# Fitting an antibody to a DUF503 protein

A leucine on one of the target's helices lies where the heavy and light chains of the starting antibody meet, and both rest against it. The target is a DUF503 domain-containing protein from Bacillota, and the binder is an antibody Fv.

Target: MKHRLGLLSLELHFPLAHSLKDKRAIVKSLIAKIRGRFNVSVAEVGHQEVWQRARIVIAVVSGNALEVEKTFAAITNFVESALAEGTILDATEELF

Starting design: VH: QVQLQQSGPGLVKPSQTLSLTCGISGDSISASNRFWNWLRQSPSRGLEWLGRTYYSPSWYNDYAVSMKSRITINPDTSRNQFSLQLNSVTPEDTAVYYCARSRLSSRDEPGRGFDVWGRGTLVTVSS VL: QSVLTQPPSASGTPGQRVTISCSGSSSNIGAGLVNWYQQVPGKPPKLLIYYDNRRPSGVSDRFSGSKSGTSASLAISGLQSEDEADYYCEALDFSLNGFVFGGGTKLTVL

A model of the two together, with the target as the first chain:
């Protein structure tokens, strides 16, 4: 079998979010941009009740491990550029 | 402390097979999030990545496109080591060969890149 | 010819700040993450910077990395004589499906 599965987990901080509604709008927009730019599955998986935090997980499927790793790096770069007033606190990567 | 110990002959004749071995101490070749790489360095070509082997949760190899027809990298879990075989060598394959570990970034093991290197083995391809 | 382009040499005096550039393309630096290595003559390369701008444990905070577009830069502040070495940038390349390096920059401390 030639498939590779990758999981990229991003811990995000939004210092200018002042409500859960603010945070959810930011995260929803970010997820839509990721889906529009990359052929991946993405979901918010943590901190759903916290105004200034979110954890998102991105799943990448490819026949090549290096393609998965390139996609991880590209998504990380994209998220850093797309977050005007936010930061990535932590990024973890797994390959199956 | 993770260390990599390289061994193998330093002189190989053209058209033959270059063979090197890299032993691992302080880490396990089959541990998750471990990639076991071969690279080489020469004055004319600089640093070149040749390929890697890793376990996740079976053995996989990735080879540089330029090397794919001639290279084999094999793990040996019983000896905690991995090997390089490069077939049909020419003088252009003369270089210092390195083994190196790399990892994906994680909370407990931060870093991407070649974070542990062997000392290098000069391999000369000459008649 | 290396895929990533570095100046072949750089120099500075003790205490100065020097920078070393690394120019790539959209298939490597522009799409991925950059690592830097220091190589003292006669020794293997040593990982100095990973993930564009992060330092491994044991690497001085005098070393810093940055990236913009398809170019990356290594900065060394408070230059010391032991910084005299060769410096290499590295990135994953989408077109070559592998890791690519710069040609190296020989840093001389005057």
């Amino acid at each position: 079998m030639k498939h590779r599965l990758g999981l990229l987990s991003l811990e995000l901080h939004f210092p200018l979010a002042h409500s859960l509604k603010d945070k959810r709008a930011i995260v929803k927009s970010l997820i839509a941009k990721i889906r529009g730019r990359f052929n991946v599955s993405v979901a918010e998986v943590g901190h759903q009740e916290v105004w200034q935090r979110a954890r998102i997980v991105i799943a990448v499927v490819s026949g090549n491990a290096l393609e998965v790793e390139k996609t991880f790096a590209a998504i990380t770069n994209f998220v850093e550029s797309a977050l005007a007033e936010g930061t990535i606190l932590d990024a973890t990567e797994e390959l199956f | 402390q993770v260390q990599l110990q390289q061994s193998g002959p330093g002189l190989v004749k053209p058209s033959q097979t270059l063979s090197l071995t890299c032993g691992i101490s302080g880490d396990s070749i089959s541990a998750s999030n471990r990639f076991w790489n071969w690279l080489r360095q020469s004055p004319s070509r600089g640093l070149e990545w040749l390929g890697r082997t890793y376990y996740s949760p079976s053995w996989y190899n990735d080879y540089a496109v330029s090397m794919k027809s001639r290279i084999t990298i094999n793990p040996d879990t019983s000896r905690n080591q991995f090997s390089l075989q490069l077939n049909s060598v020419t003088p252009e394959d003369t270089a210092v060969y390195y083994c190196a570990r790399s990892r994906l970034s994680s909370r407990d093991e931060p870093g991407r890149g070649f974070d542990v290197w062997g000392r290098g083995t000069l391999v000369t391809v000459s008649s | 010819q290396s895929v990533l382009t570095q100046p072949p040499s750089a120099s500075g005096t003790p205490g100065q700040r020097v920078t070393i550039s690394c120019s790539g393309s959209s298939s490597n630096i522009g799409a991925g993450l950059v690592n830097w290595y220091q190589q003292v003559p006669g020794k293997p390369p040593k990982l100095l910077i990973y993930y564009d701008n992060r330092r491994p444990s044991g690497v001085s905070d005098r070393f810093s990395g940055s990236k913009s577009g398809t170019s990356a830069s290594l900065a060394i502040s408070g230059l010391q004589s032991e910084d005299e070495a060769d410096y290499y940038c590295e990135a994953l390349d989408f077109s070559l499906n592998g890791f690519v390096f710069g040609g190296g920059t020989k840093l001389t401390v005057l």

All structures and binding outcomes here are computational estimates, and none has been measured. Numbering runs sequentially along each chain and follows no antibody scheme. Binder residues are marked heavy or light, and the rest are the target's. Each variant is made from, and compared with, the incumbent, the best design so far.

## Heavy CDR2 and the helical face

Problem: Heavy Arg52 rests against Leu66 and forms a salt bridge with Glu69. What follows from changing heavy arginine 52 to leucine?

Solution: Predicted affinity falls sharply, and no reliable pose emerges. Leucine can pack but cannot pair with a carboxylate, so the salt bridge probably matters.

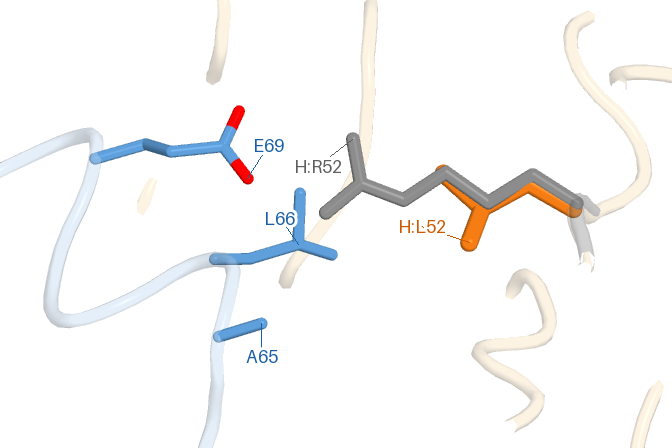
Heavy arginine 52 to leucine, overlaid on the earlier pose, with the old side chain gray, the new one orange, and target Ala65, Leu66 and Glu69 blue. Each close-up shows one of several predicted models, with close polar atoms joined by dashes; a bond that most other predictions lack is treated as absent in the text.

## Heavy CDR3 and the strand

Problem: Heavy Leu104 lies against Glu69, Glu93 and Glu94. What does editing heavy leucine 104 to glycine do?

Solution: It brings a large fall in predicted affinity and leaves the binder's placement uncertain. Removing the side chain likely sacrifices packing and loosens the loop.

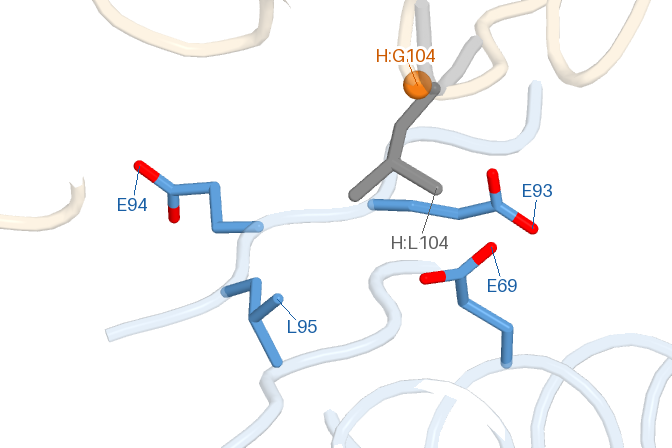
Heavy leucine 104 to glycine, overlaid on the earlier pose beside target Glu69, Glu93, Glu94 and Leu95.

Problem: Among the same glutamates, how does heavy leucine 104 to tyrosine fare?

Solution: Predicted affinity falls, though less steeply. No pose is dependable, but the ring may replace some of leucine's packing while fitting poorly.

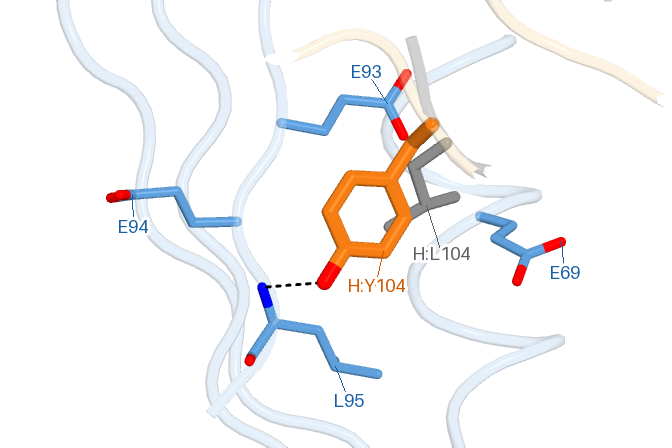
Heavy leucine 104 to tyrosine, with target Glu69, Glu93, Glu94 and Leu95.

Problem: What if heavy leucine 104 to arginine, beside those glutamates, accompanies light aspartate 93 to serine, at a position with no steady target contact?

Solution: Predicted affinity falls a long way, and the complex cannot be modelled confidently. Nearby acids apparently do not guarantee a home for arginine, although either edit could be responsible.

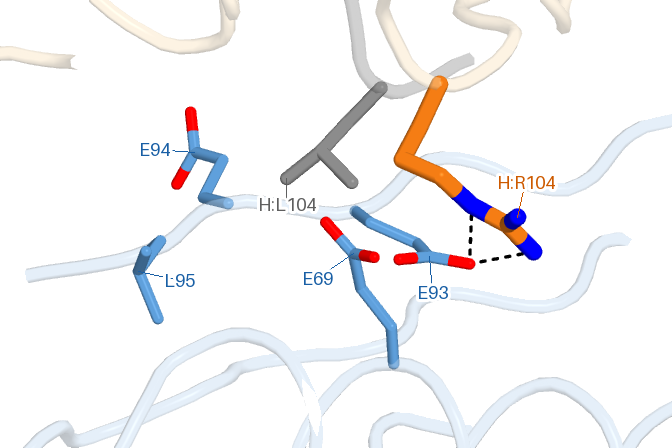
Heavy leucine 104 to arginine, with target Glu69, Glu93, Glu94 and Leu95.

Problem: Heavy Ser105 uses its backbone to hydrogen-bond with Glu93, including that residue's backbone. What comes of heavy serine 105 to glycine?

Solution: Predicted affinity falls, with no trustworthy pose. Glycine has the same backbone groups, but its flexibility may make them harder to hold in line.

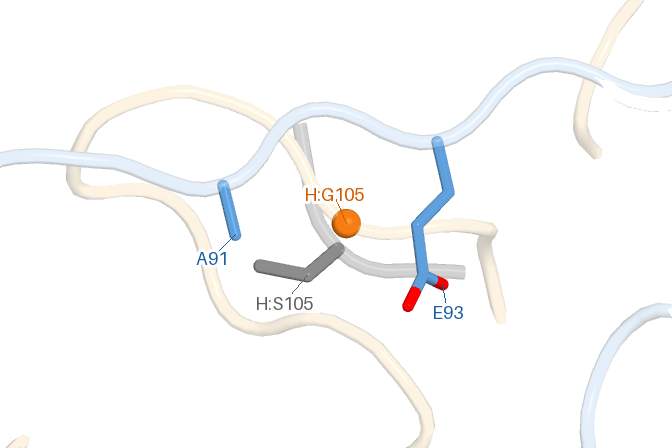
Heavy serine 105 to glycine, near target Ala91 and Glu93.

## Heavy CDR3 and light CDR1

Problem: Heavy Arg107 sits near the like charge of Arg55, and light Leu33 touches Ala73. What happens with heavy arginine 107 to phenylalanine plus light leucine 33 to lysine?

Solution: Predicted affinity rises, and this variant becomes the incumbent. Heavy Phe107 lies across Ile88, Leu89, Asp90 and Ala91, its backbone bonding to Asp90. Light Lys33 makes a hydrogen bond with Asn77 and a salt bridge with Glu80. Relieved repulsion, new packing and charge pairing could all contribute, and neither edit can be credited alone.

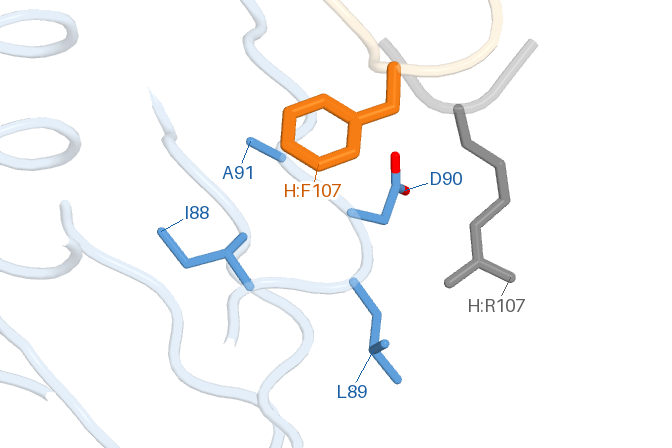
Heavy arginine 107 to phenylalanine, with the old binder overlaid on the new pose beside target Ile88 through Ala91.

Problem: Heavy Leu104 now touches Leu95 as well as the glutamates, while light Gly30 grazes Asn77. How does heavy leucine 104 to arginine fare with light glycine 30 to proline?

Solution: There is a steep fall in predicted affinity, and the pose is unresolved. Proline may distort its loop, but the loss of heavy Leu104 is a likely cause given the earlier variants.

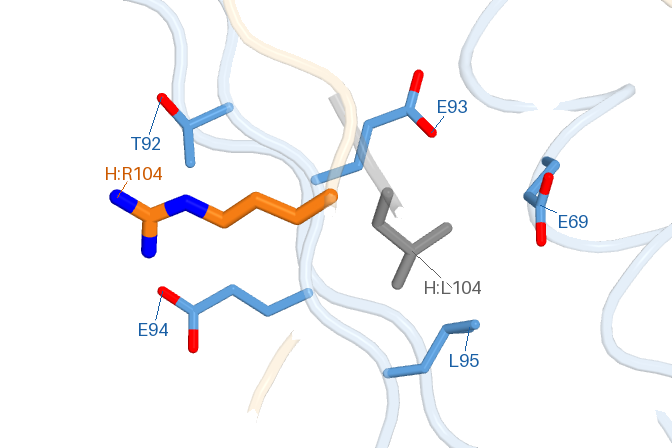
Heavy leucine 104 to arginine, with target Glu69 and Thr92 through Leu95.

Problem: The backbone of light Ala31 hydrogen-bonds to Asn77. What is the effect of light alanine 31 to leucine?

Solution: Predicted affinity falls. The bond survives and a backbone bond to Ala74 appears, but heavy Asn33 loses its bond to Leu95 and heavy Phe107 leaves Ala91. The larger residue may shift the binder at the expense of distant contacts.

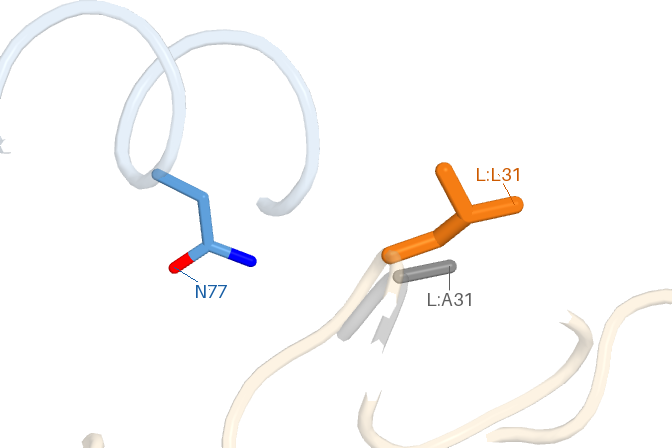
Light alanine 31 to leucine, beside target Asn77.

Problem: Light Gly32 also bonds to Asn77 through its backbone. What about light glycine 32 to aspartate?

Solution: Predicted affinity holds about level, and the incumbent stays. The aspartate only brushes Ala73 and Asn77, and light Ala31 also loses its Asn77 bond. A new bond from heavy Ser56 to the Phe96 backbone may compensate.

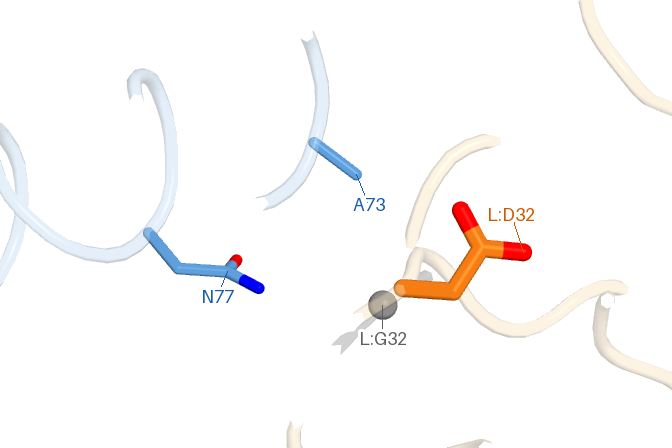
Light glycine 32 to aspartate, near target Ala73 and Asn77.

Problem: Light Lys33 engages Asn77 and Glu80. What results from light lysine 33 to arginine?

Solution: A fall in predicted affinity follows. Arginine keeps the salt bridge and touches Thr76, but neither it nor light Gly32 bonds to Asn77. Its broader tip probably disturbs those hydrogen bonds.

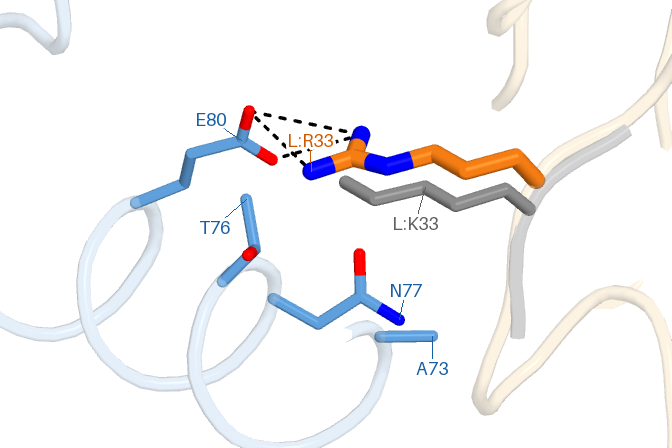
Light lysine 33 to arginine, with target Ala73, Thr76, Asn77 and Glu80.

Problem: Back at the glycine that bonds to Asn77, what does light glycine 32 to histidine do?

Solution: Predicted affinity falls heavily, and no convincing pose is found. A ring may be too bulky this close to the helix.

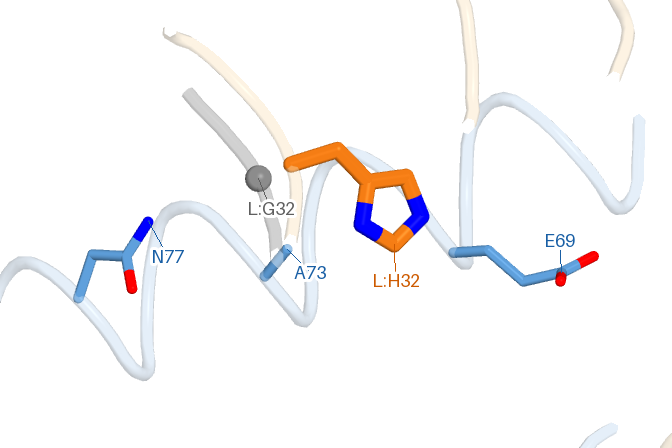
Light glycine 32 to histidine, near target Glu69, Ala73 and Asn77.

Problem: Heavy Arg112 leans on Glu69, bonds to its backbone and forms a salt bridge with Glu93. What follows from heavy arginine 112 to proline?

Solution: Predicted affinity is little changed, and the edit is not kept. Proline makes no lasting contact, but heavy Ser105 gains a bond to the Ala91 backbone and light Leu92 reaches Glu69, perhaps offsetting the loss.

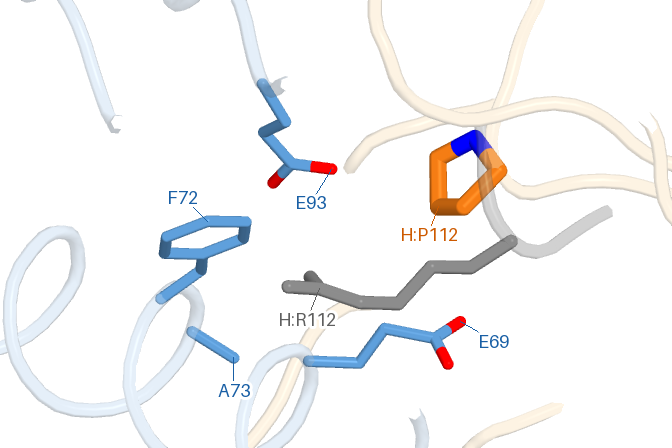
Heavy arginine 112 to proline, with target Glu69, Phe72, Ala73 and Glu93.

Problem: Light Gly32 still has its backbone bond to Asn77. How does light glycine 32 to phenylalanine turn out?

Solution: The fall in predicted affinity is large, and the binding geometry is uncertain. Since aspartate is tolerated and neither ring is, crowding is the likely reason.

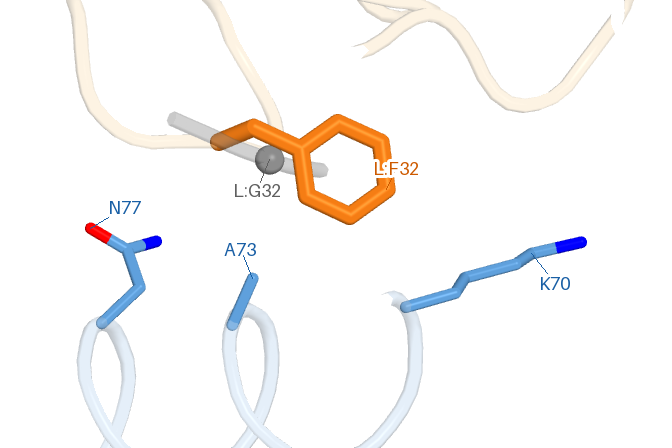
Light glycine 32 to phenylalanine, near target Lys70, Ala73 and Asn77.

## Heavy CDR2 and the target's amino terminus

Problem: Heavy Tyr54 rests on Ala65. What happens on changing heavy tyrosine 54 to glutamate?

Solution: Predicted affinity rises, making this the incumbent. The glutamate forms a salt bridge with Arg4, which seems to outweigh the hydrogen bond that heavy Tyr60 loses to that arginine.

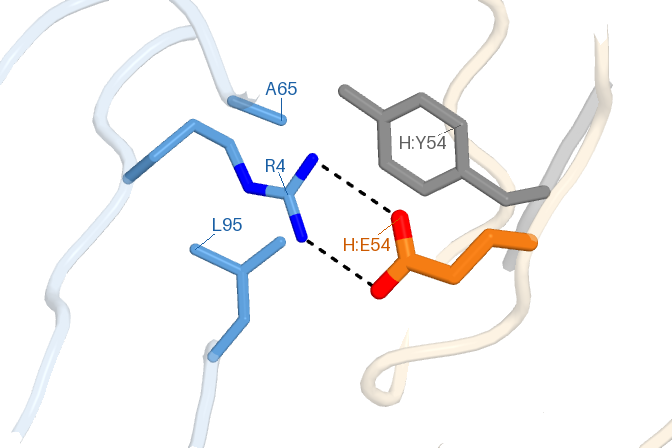
Heavy tyrosine 54 to glutamate, with target Arg4, Ala65 and Leu95.

Problem: Heavy Tyr60 still lies against Arg4. What does heavy tyrosine 60 to glutamate bring?

Solution: It brings a rise in predicted affinity, and the edit is carried forward. Both glutamates now pair with Arg4, whose guanidinium group can serve more than one partner. That attraction likely repays the Leu95 contacts lost by heavy Phe35 and heavy Ser56.

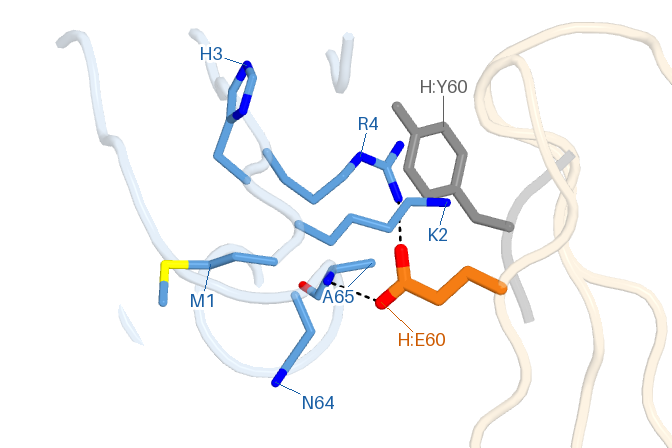
Heavy tyrosine 60 to glutamate, with target Met1 through Arg4, Asn64 and Ala65.

## Heavy CDR3 beside Thr92

Problem: Heavy Leu104 contacts Glu69, Glu93, Glu94 and Leu95, while heavy Ser106 skims Thr92. What comes of heavy leucine 104 to asparagine with heavy serine 106 to asparagine?

Solution: Predicted affinity falls far, leaving no credible pose. The edits cannot be separated, but polar asparagine probably substitutes poorly for leucine's packing.

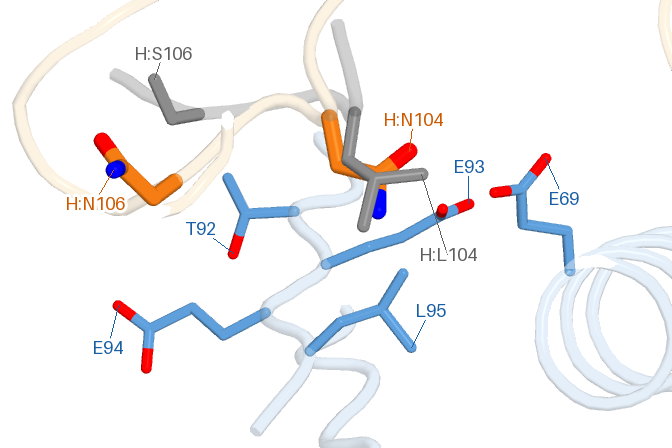
Heavy leucine 104 and heavy serine 106, each to asparagine, with target Glu69 and Thr92 through Leu95.

## The whole interface

The best design is: VH: QVQLQQSGPGLVKPSQTLSLTCGISGDSISASNRFWNWLRQSPSRGLEWLGRTEYSPSWENDYAVSMKSRITINPDTSRNQFSLQLNSVTPEDTAVYYCARSRLSSFDEPGRGFDVWGRGTLVTVSS VL: QSVLTQPPSASGTPGQRVTISCSGSSSNIGAGKVNWYQQVPGKPPKLLIYYDNRRPSGVSDRFSGSKSGTSASLAISGLQSEDEADYYCEALDFSLNGFVFGGGTKLTVL

It carries heavy Glu54, heavy Glu60, heavy Phe107 and light Lys33. Its predicted affinity is far above that of the start, and its modelled interface is moderately confident.

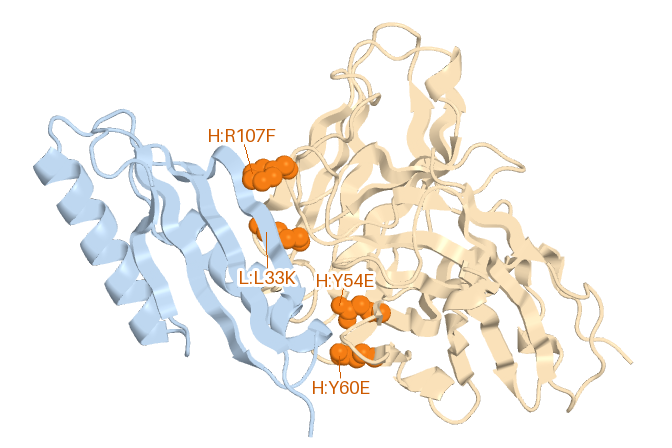
The final complex, with the target pale blue, the binder pale orange and the changed side chains as orange spheres.

The predictions favor matched charges: glutamates at heavy 54 and 60 for Arg4, and arginine at heavy 52 for Glu69. They also favor lysine at light 33, facing Asn77 and Glu80, together with phenylalanine at heavy 107, although that ring's contacts are not evident in the final model.

Along the strand, they favor leucine at heavy 104, despite its acidic neighbors, and serine over glycine at heavy 105. Near Asn77, they favor small residues at light 31 and 32. The edits to avoid are replacing heavy Leu104, removing the charge at heavy 52, and placing leucine at light 31, a ring at light 32 or arginine at light 33.